# Side-chain preferences of a minibinder against a Halobacteriales thioredoxin

An exposed tryptophan, immediately ahead of the Cys-Gly-Pro-Cys motif, is the most distinctive residue of this binding site. The target is a thiol reductase thioredoxin from unclassified Halobacteriales, and the binder is a 92-residue minibinder. Every structure and binding outcome described here comes from computational prediction rather than measurement.

Target sequence: MSVRLKDFYADWCGPCKTQDPILEEVEEDWEAVEFQKVNVDEQQETANEYQVRSLPTLVVENDEGVVERFIGVTQRDDIETALERASA

Starting binder: SRRRREIIEEVLSRIRYFRRNRLNGMDDVADLVSYVWERLDYLAEDDDDDEDIRLILRVLIEALEDLLENSDDEDVRRFMEFSIRNARRELQ

This is the structural model for those sequences.
């Protein structure tokens, strides 16, 4: 199962900067997951396709579709639970 | 149900509190918006009636418009504009 995490952000988004180090720690432990950053100002079509409502938004998905969405700064434990579900 | 109505009242009360107290800093606005969307996602799982969701979105938009008018921080203004645009798209 191919697992991806999209991190939707913008340069003007203060809380997105809080989210960044949390994701860096998760990425170290989840090498099989593809972590993708999506700047909503530069990739507006992608943000619209995923119906991004606020920032930061994390989307965990696999080959079957979206598994989980998080709006706002999201802690490691919640992210990892979603990654585990997407990998099953 | 009583639980659904309690959630709606809590969400509306929180939005109105931010508006009344002009809580328009980045952390204030980001916390309010993420809180509201989390509650709306919960309410949407009970597909019975989206009138409550529409009410909450309208109240949120009006509150953010007021907070935006009184904000001189360009980043926070962009955050609020993005949030308003997305809330309006959801009402479509």
């Amino acid at each position: 199962m191919s697992v991806r995490l999209k991190d939707f952000y913008a340069d003007w988004c203060g809380p997105c900067k809080t989210q960044d180090p949390i994701l860096e720690e998760v990425e170290e432990d989840w090498e099989a997951v593809e972590f993708q950053k999506v700047n909503v100002d530069e990739q507006q079509e992608t943000a619209n396709e995923y119906q991004v409502r606020s920032l930061p938004t994390l989307v965990v998905e696999n080959d079957e579709g979206v598994v989980e969405r998080f709006i706002g700064v999201t802690q490691r434990d919640d992210i990892e639970t979603a990654l585990e579900r997407a990998s099953a | 149900s009583r639980r659904r109505r309690e959630i709606i009242e809590e969400v509306l009360s929180r939005i109105r509190y931010f508006r009344r107290n002009r809580l328009n800093g980045m952390d204030d606005v980001a916390d309010l918006v993420s809180y509201v969307w989390e509650r709306l996602d919960y309410l949407a799982e009970d597909d019975d009636d989206d009138e409550d969701i529409r009410l909450i979105l309208r109240v949120l938009i009006e509150a953010l418009e007021d907070l935006l008018e009184n904000s001189d921080d360009e980043d926070v203004r962009r955050f609020m504009e993005f949030s308003i645009r997305n809330a309006r798209r959801e009402l479509q």

Two binder helices form the starting interface. On helix 2, Met26 and Ala30 rest against target Pro15, while Trp37 lies against target Arg53 and Ile71. On helix 4, Asp75, Arg78, Phe79 and Phe82 gather around target Trp12, and Asn86, Arg89 and Glu90 make polar contacts along the target's Val52–Arg53 segment. Each mutant is built from and compared with the reference, the best design up to that point.

## The cysteine motif and the Arg53 loop

The sequence containing M26S is predicted to bind more loosely than the starting design. Binder Met26 lies against target Pro15, whereas serine gives up that contact and hydrogen-bonds to the backbone of target Gly14. An exposed hydrogen bond competes with water and may be poor compensation for nonpolar contact with the proline ring.

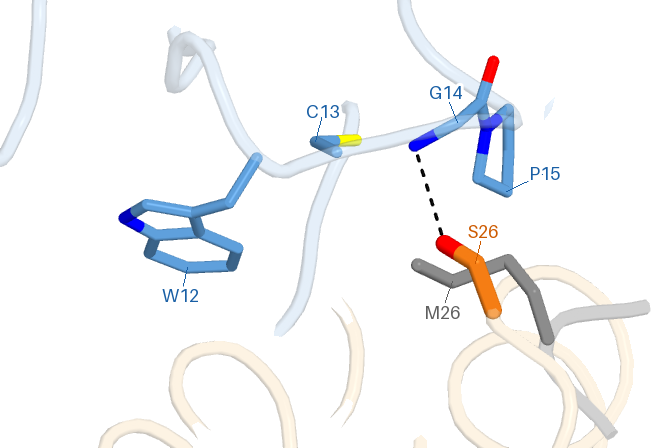
M26S, with the old side chain in gray, the new one in orange, and target Trp12, Cys13, Gly14 and Pro15 in blue. Only one of the repeated predictions is pictured each time, with dashes for its possible hydrogen bonds; a bond that most other predictions lack is treated as absent in the text.

M26Q+E90K greatly weakens predicted affinity. Binder Gln26 retains contact with target Pro15, reaches Cys13 and hydrogen-bonds to the Gly14 backbone. Binder Lys90, however, loses the salt bridge to target Arg53 and finds no stable partner. Reversing the charge beside an arginine is a plausible cause, although the two substitutions cannot be judged separately.

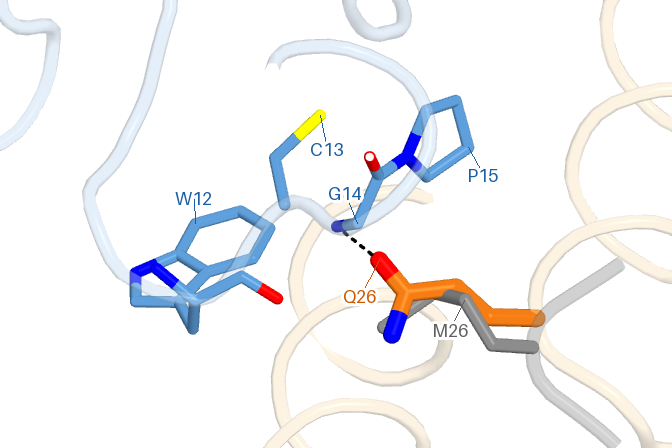
M26Q beside target Trp12, Cys13, Gly14 and Pro15.

With F79H applied, modelled binding is maintained. Histidine keeps a ring against target Trp12 and exchanges contact with Leu55 for Cys13. Elsewhere, binder Asp41 gains a salt bridge to target Arg69 and helix 2 reaches target Ser54, while helix 4 loses its contacts with target Val52. These shifts may roughly cancel, and Phe79 stays in the reference.

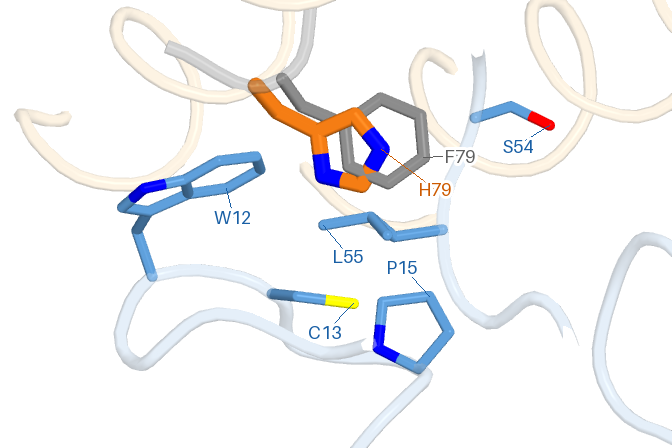
F79H near target Trp12, Cys13 and Leu55.

The E90D mutant's affinity is estimated to be close to that of the reference. Aspartate is one methylene shorter than glutamate, but it still forms the salt bridge with target Arg53 and also lies against that residue. Either acidic side chain appears long enough.

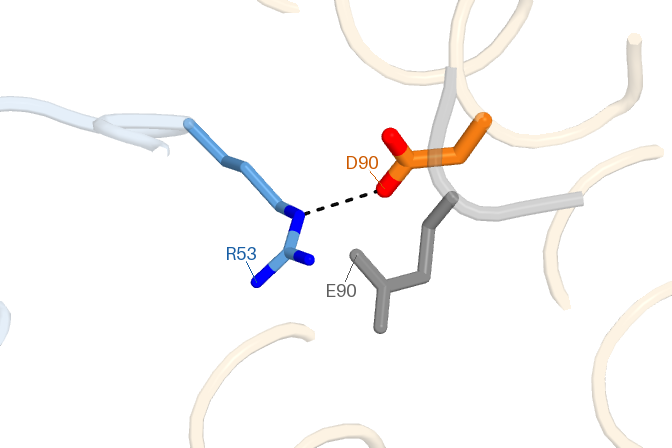
E90D with target Arg53.

With E38M, the predicted association seems to hold. Binder Glu38, on helix 2, only grazes target Ile71, and methionine makes no persistent contact. The substitution probably removes little and gains little from its added nonpolar surface.

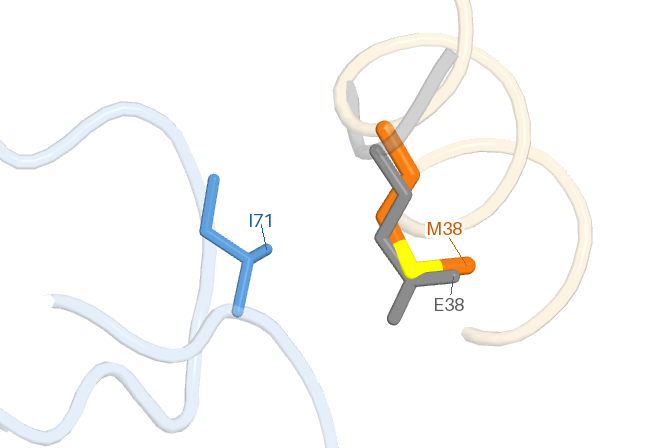
E38M with target Ile71.

## Aromatic contacts around target Trp12 and Arg53

For F79W+E90M, the computed result is a loss. Binder Trp79 keeps target Trp12 and Leu55 and extends to Cys13 and Pro15, but Met90 only brushes target Arg53, with no salt bridge. Binder Phe82 also trades target Val52 and Ser54 for Arg53. Crowding by the larger ring, loss of the polar partner for the arginine, or both could be responsible.

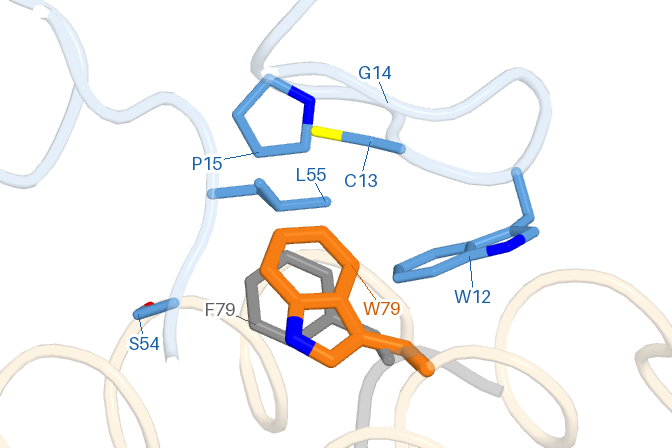
F79W among target Trp12, Cys13, Pro15 and Leu55.

The sequence containing W37K is predicted to bind far more loosely. Binder Trp37 lies against target Arg53 and Ile71, but the mutant cannot be placed reliably on the target, so its contacts are unknown. Aromatic rings pair well with the flat, positive end of arginine, and a lysine in their place would presumably repel it.

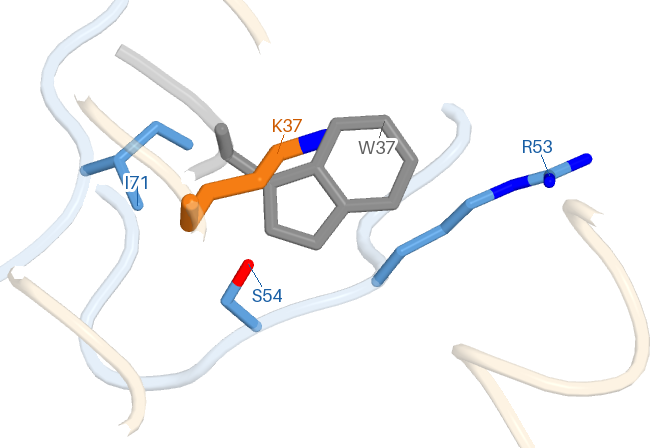
W37K with target Arg53, Ser54 and Ile71.

W37Y+E90D leaves predicted affinity essentially as it is. Binder Tyr37 preserves the contacts with target Arg53 and Ile71, and Asp90 preserves the salt bridge. Since E90D alone is neutral, a single aromatic ring appears sufficient at position 37. The starting design remains the reference.

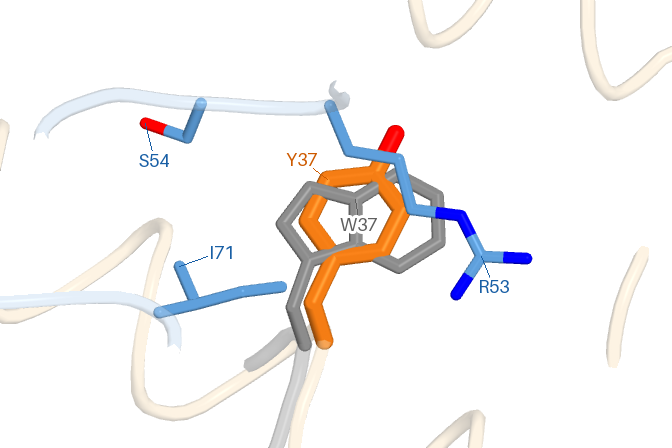
W37Y beside target Arg53, Ser54 and Ile71.

With F82L applied, binding is expected to be sharply reduced. Binder Phe82 occupies a pocket lined by target Trp12, Val40, Val52, Ser54 and Leu55, of which leucine reaches only Trp12 and Leu55. Hydrophobic character alone seems inadequate when the side chain is too small to span the pocket.

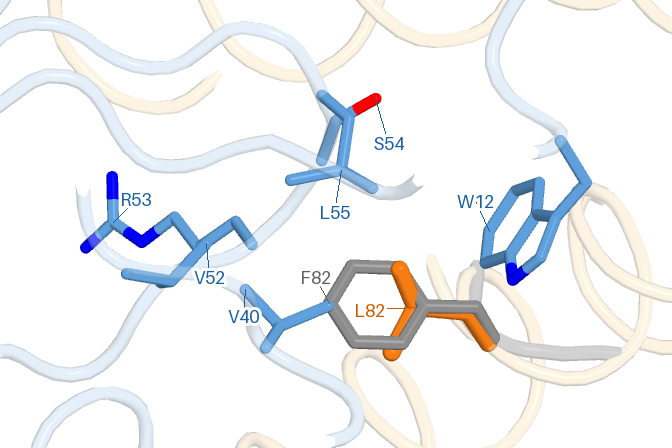
F82L among target Trp12, Val40, Val52, Ser54 and Leu55.

The F82W mutant's affinity is estimated to be higher than that of the reference. Tryptophan retains every partner of the phenylalanine and adds target Arg53, while binder Val33 comes against target Ser54. The gain occurs even though binder Asn86 and Arg89 lose their hydrogen bonds to the target backbone. Together with the leucine result, this suggests that filling the pocket matters more than those bonds. F82W is carried forward as the new reference.

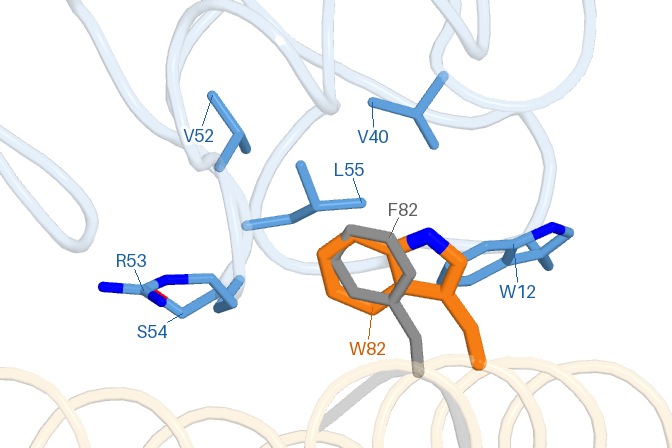
F82W among target Trp12, Val40, Val52, Arg53, Ser54 and Leu55.

With N86L, the modelled association seems to deteriorate severely. Asparagine and leucine both touch target Arg53 from this helix 4 position, so the local contacts do not explain the size of the loss. Farther away, binder Ala30 leaves target Pro15 and binder Phe79 leaves target Cys13, which may indicate a shift in how the binder sits.

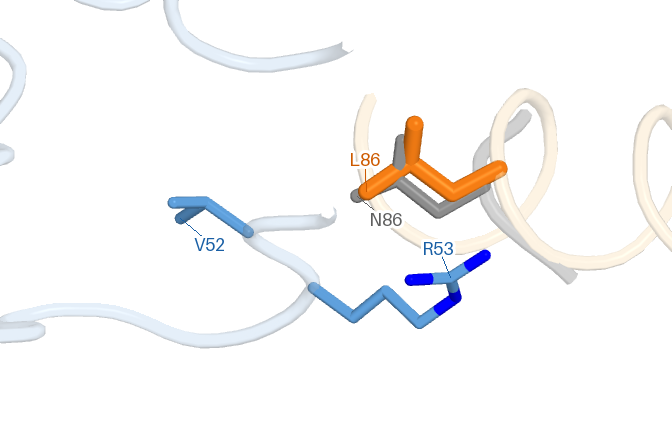
N86L beside target Val52 and Arg53.

For W37H, the computed result is neutral. Histidine lies against target Arg53, as tryptophan does in the current reference. This agrees with the tyrosine and lysine mutants: a flat ring appears useful at binder position 37, but its size matters little. Trp37 is retained.

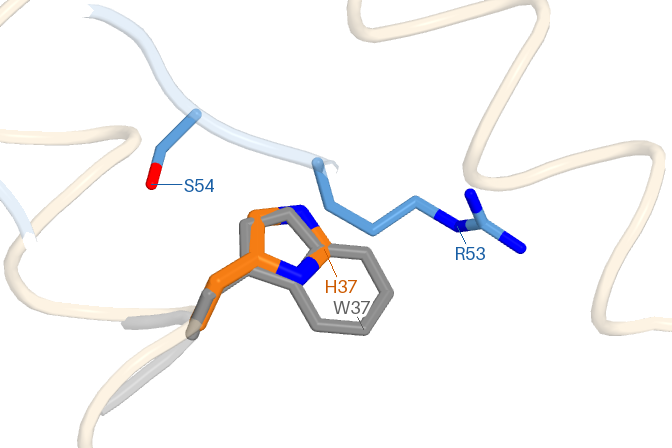
W37H with target Arg53 and Ser54.

## Positions flanking the central pocket

The sequence containing D28E is predicted to bind about as tightly as the reference. Neither acid makes a lasting target contact from this helix 2 position, and the charge is conserved, so the interface probably experiences little change.

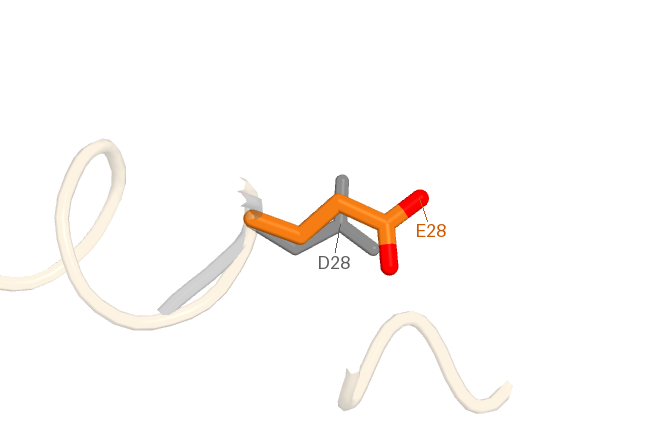
D28E on the binder, with no target residue close enough to be drawn.

F79T weakens predicted affinity. In the current reference, binder Phe79 touches target Trp12 and Cys13, whereas threonine reaches only Trp12. A salt bridge from binder Asp41 to target Arg69 and a hydrogen bond from binder Asn86 to the target Arg53 backbone appear, but do not compensate. Given the earlier tolerance of histidine, a ring probably covers this surface better than a short, branched side chain.

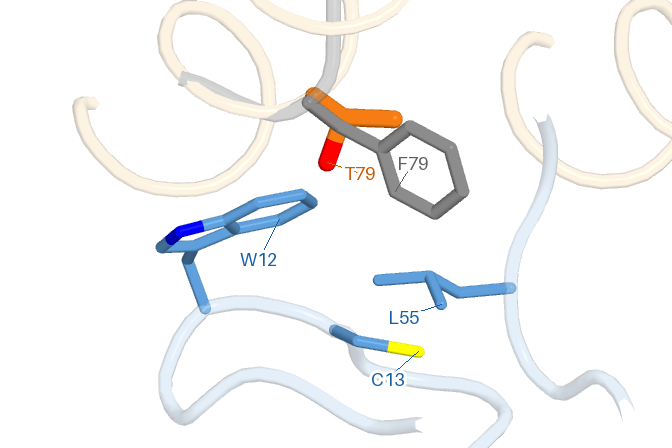
F79T near target Trp12, Cys13 and Leu55.

With E90Q applied, binding is expected to be maintained. Glutamine replaces the salt bridge to target Arg53 with a hydrogen bond. A negative charge therefore seems dispensable at binder position 90 when a polar group can still engage the arginine.

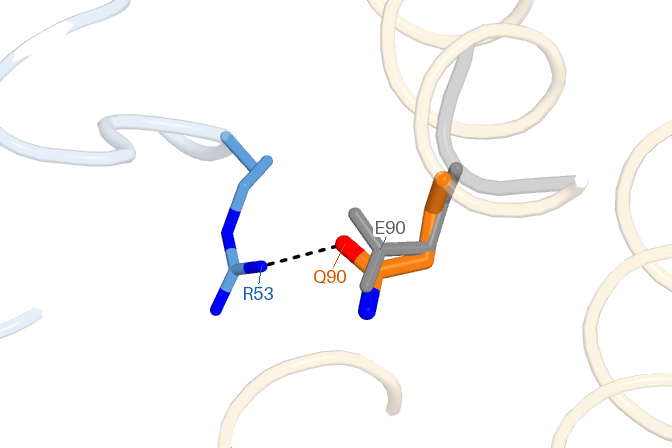
E90Q with target Arg53.

The D75G+E90R mutant's affinity is estimated to be far lower than that of the reference. Binder Gly75 keeps only a trace of the aspartate's contact with target Trp12, and binder Arg90 loses the salt bridge to target Arg53. Helix 2 also loses contacts with target Gly14, Pro15 and Ser54. Glycine may destabilize helix 4 and the two arginines may repel each other, but neither effect is isolated.

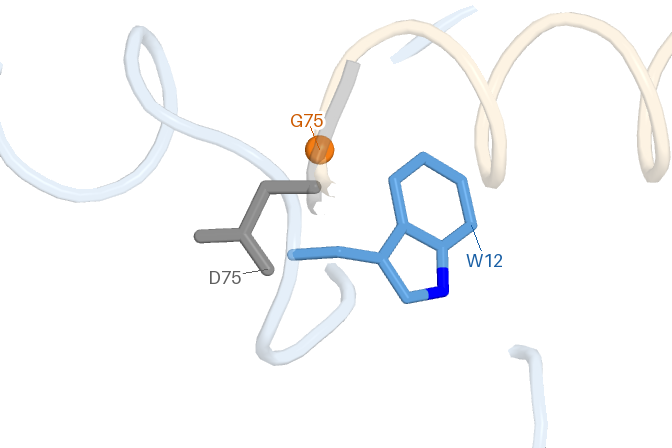
D75G with target Trp12.

## Contacts at target Ser54, Ile71 and Asn48

With V33I, the predicted association seems to hold. Valine and isoleucine both rest against target Ser54 from helix 2. The extra carbon finds no new partner and apparently offers little to this small polar residue.

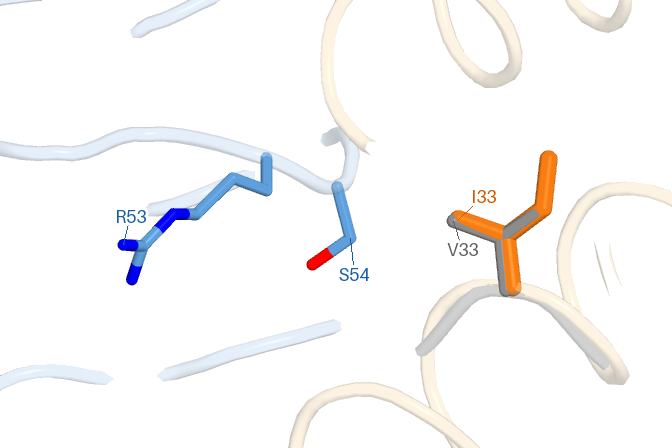
V33I beside target Arg53 and Ser54.

For V33S+E38N, the computed result is a gain. In the reference, binder Val33 and Glu38 simply lie against target Ser54 and Ile71, respectively. Ser33 now hydrogen-bonds to Ser54, and Asn38 to the Ile71 backbone. Binder Ser34 also gains contact with target Ile71, and binder Trp37 with target Ser54. Short polar side chains may seat helix 2 more closely, although neither substitution is tested alone. Both join F82W in the new reference.

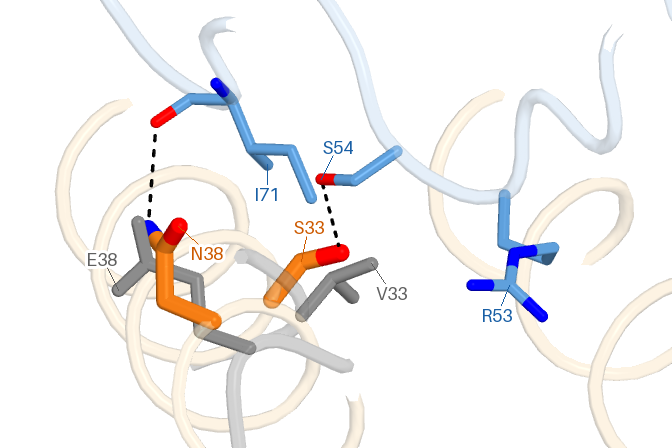
V33S+E38N with target Arg53, Ser54 and Ile71.

The sequence containing R89L+E90D is predicted to bind with essentially unchanged tightness. Binder Leu89 loses the hydrogen bond that arginine makes to target Asn48, while Asp90 keeps the salt bridge to target Arg53. Because E90D is also neutral in the starting design, the Asn48 bond probably contributes little. Neither substitution is adopted.

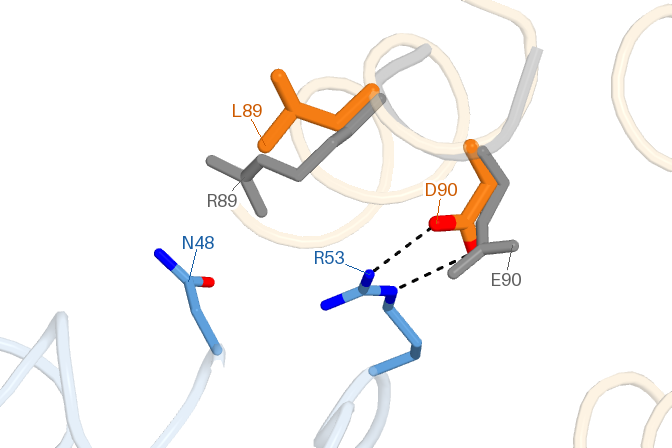
R89L+E90D with target Asn48 and Arg53.

## The whole interface

The best design overall is V33S+E38N+F82W. It is predicted to bind better than the starting design, and its interface is modelled with confidence.

Final binder: SRRRREIIEEVLSRIRYFRRNRLNGMDDVADLSSYVWNRLDYLAEDDDDDEDIRLILRVLIEALEDLLENSDDEDVRRFMEWSIRNARRELQ

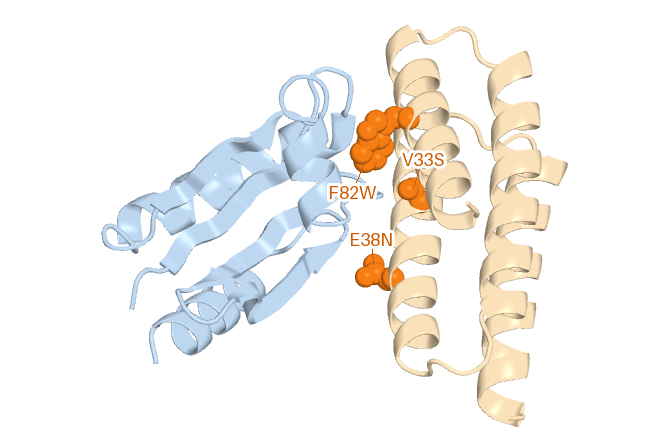
The final complex, with the target in pale blue, the binder in pale orange, and the side chains that differ from the start as orange spheres.

The predictions favor an interface carried by aromatic side chains at binder positions 82, 79 and 37. Position 82 fills the pocket between target Trp12, Val40 and the Val52–Leu55 loop, where tryptophan outperforms phenylalanine and leucine falls far short. Position 79 accepts phenylalanine or histidine against target Trp12, but does less well with threonine. Position 37 accepts tryptophan, tyrosine or histidine against target Arg53.

Around these rings, the predictions favor methionine over serine at binder position 26, beside target Pro15, and the pair Ser33 and Asn38 for hydrogen bonds to target Ser54 and the Ile71 backbone. They strongly favor asparagine over leucine at position 86, and accept an acid or glutamine at position 90. Positive charge facing target Arg53 is best avoided: lysine at position 37 causes a large predicted loss alone, and lysine or arginine at position 90 accompanies large losses in double mutants. Glycine at position 75, seen only in one of those pairs, also warrants caution.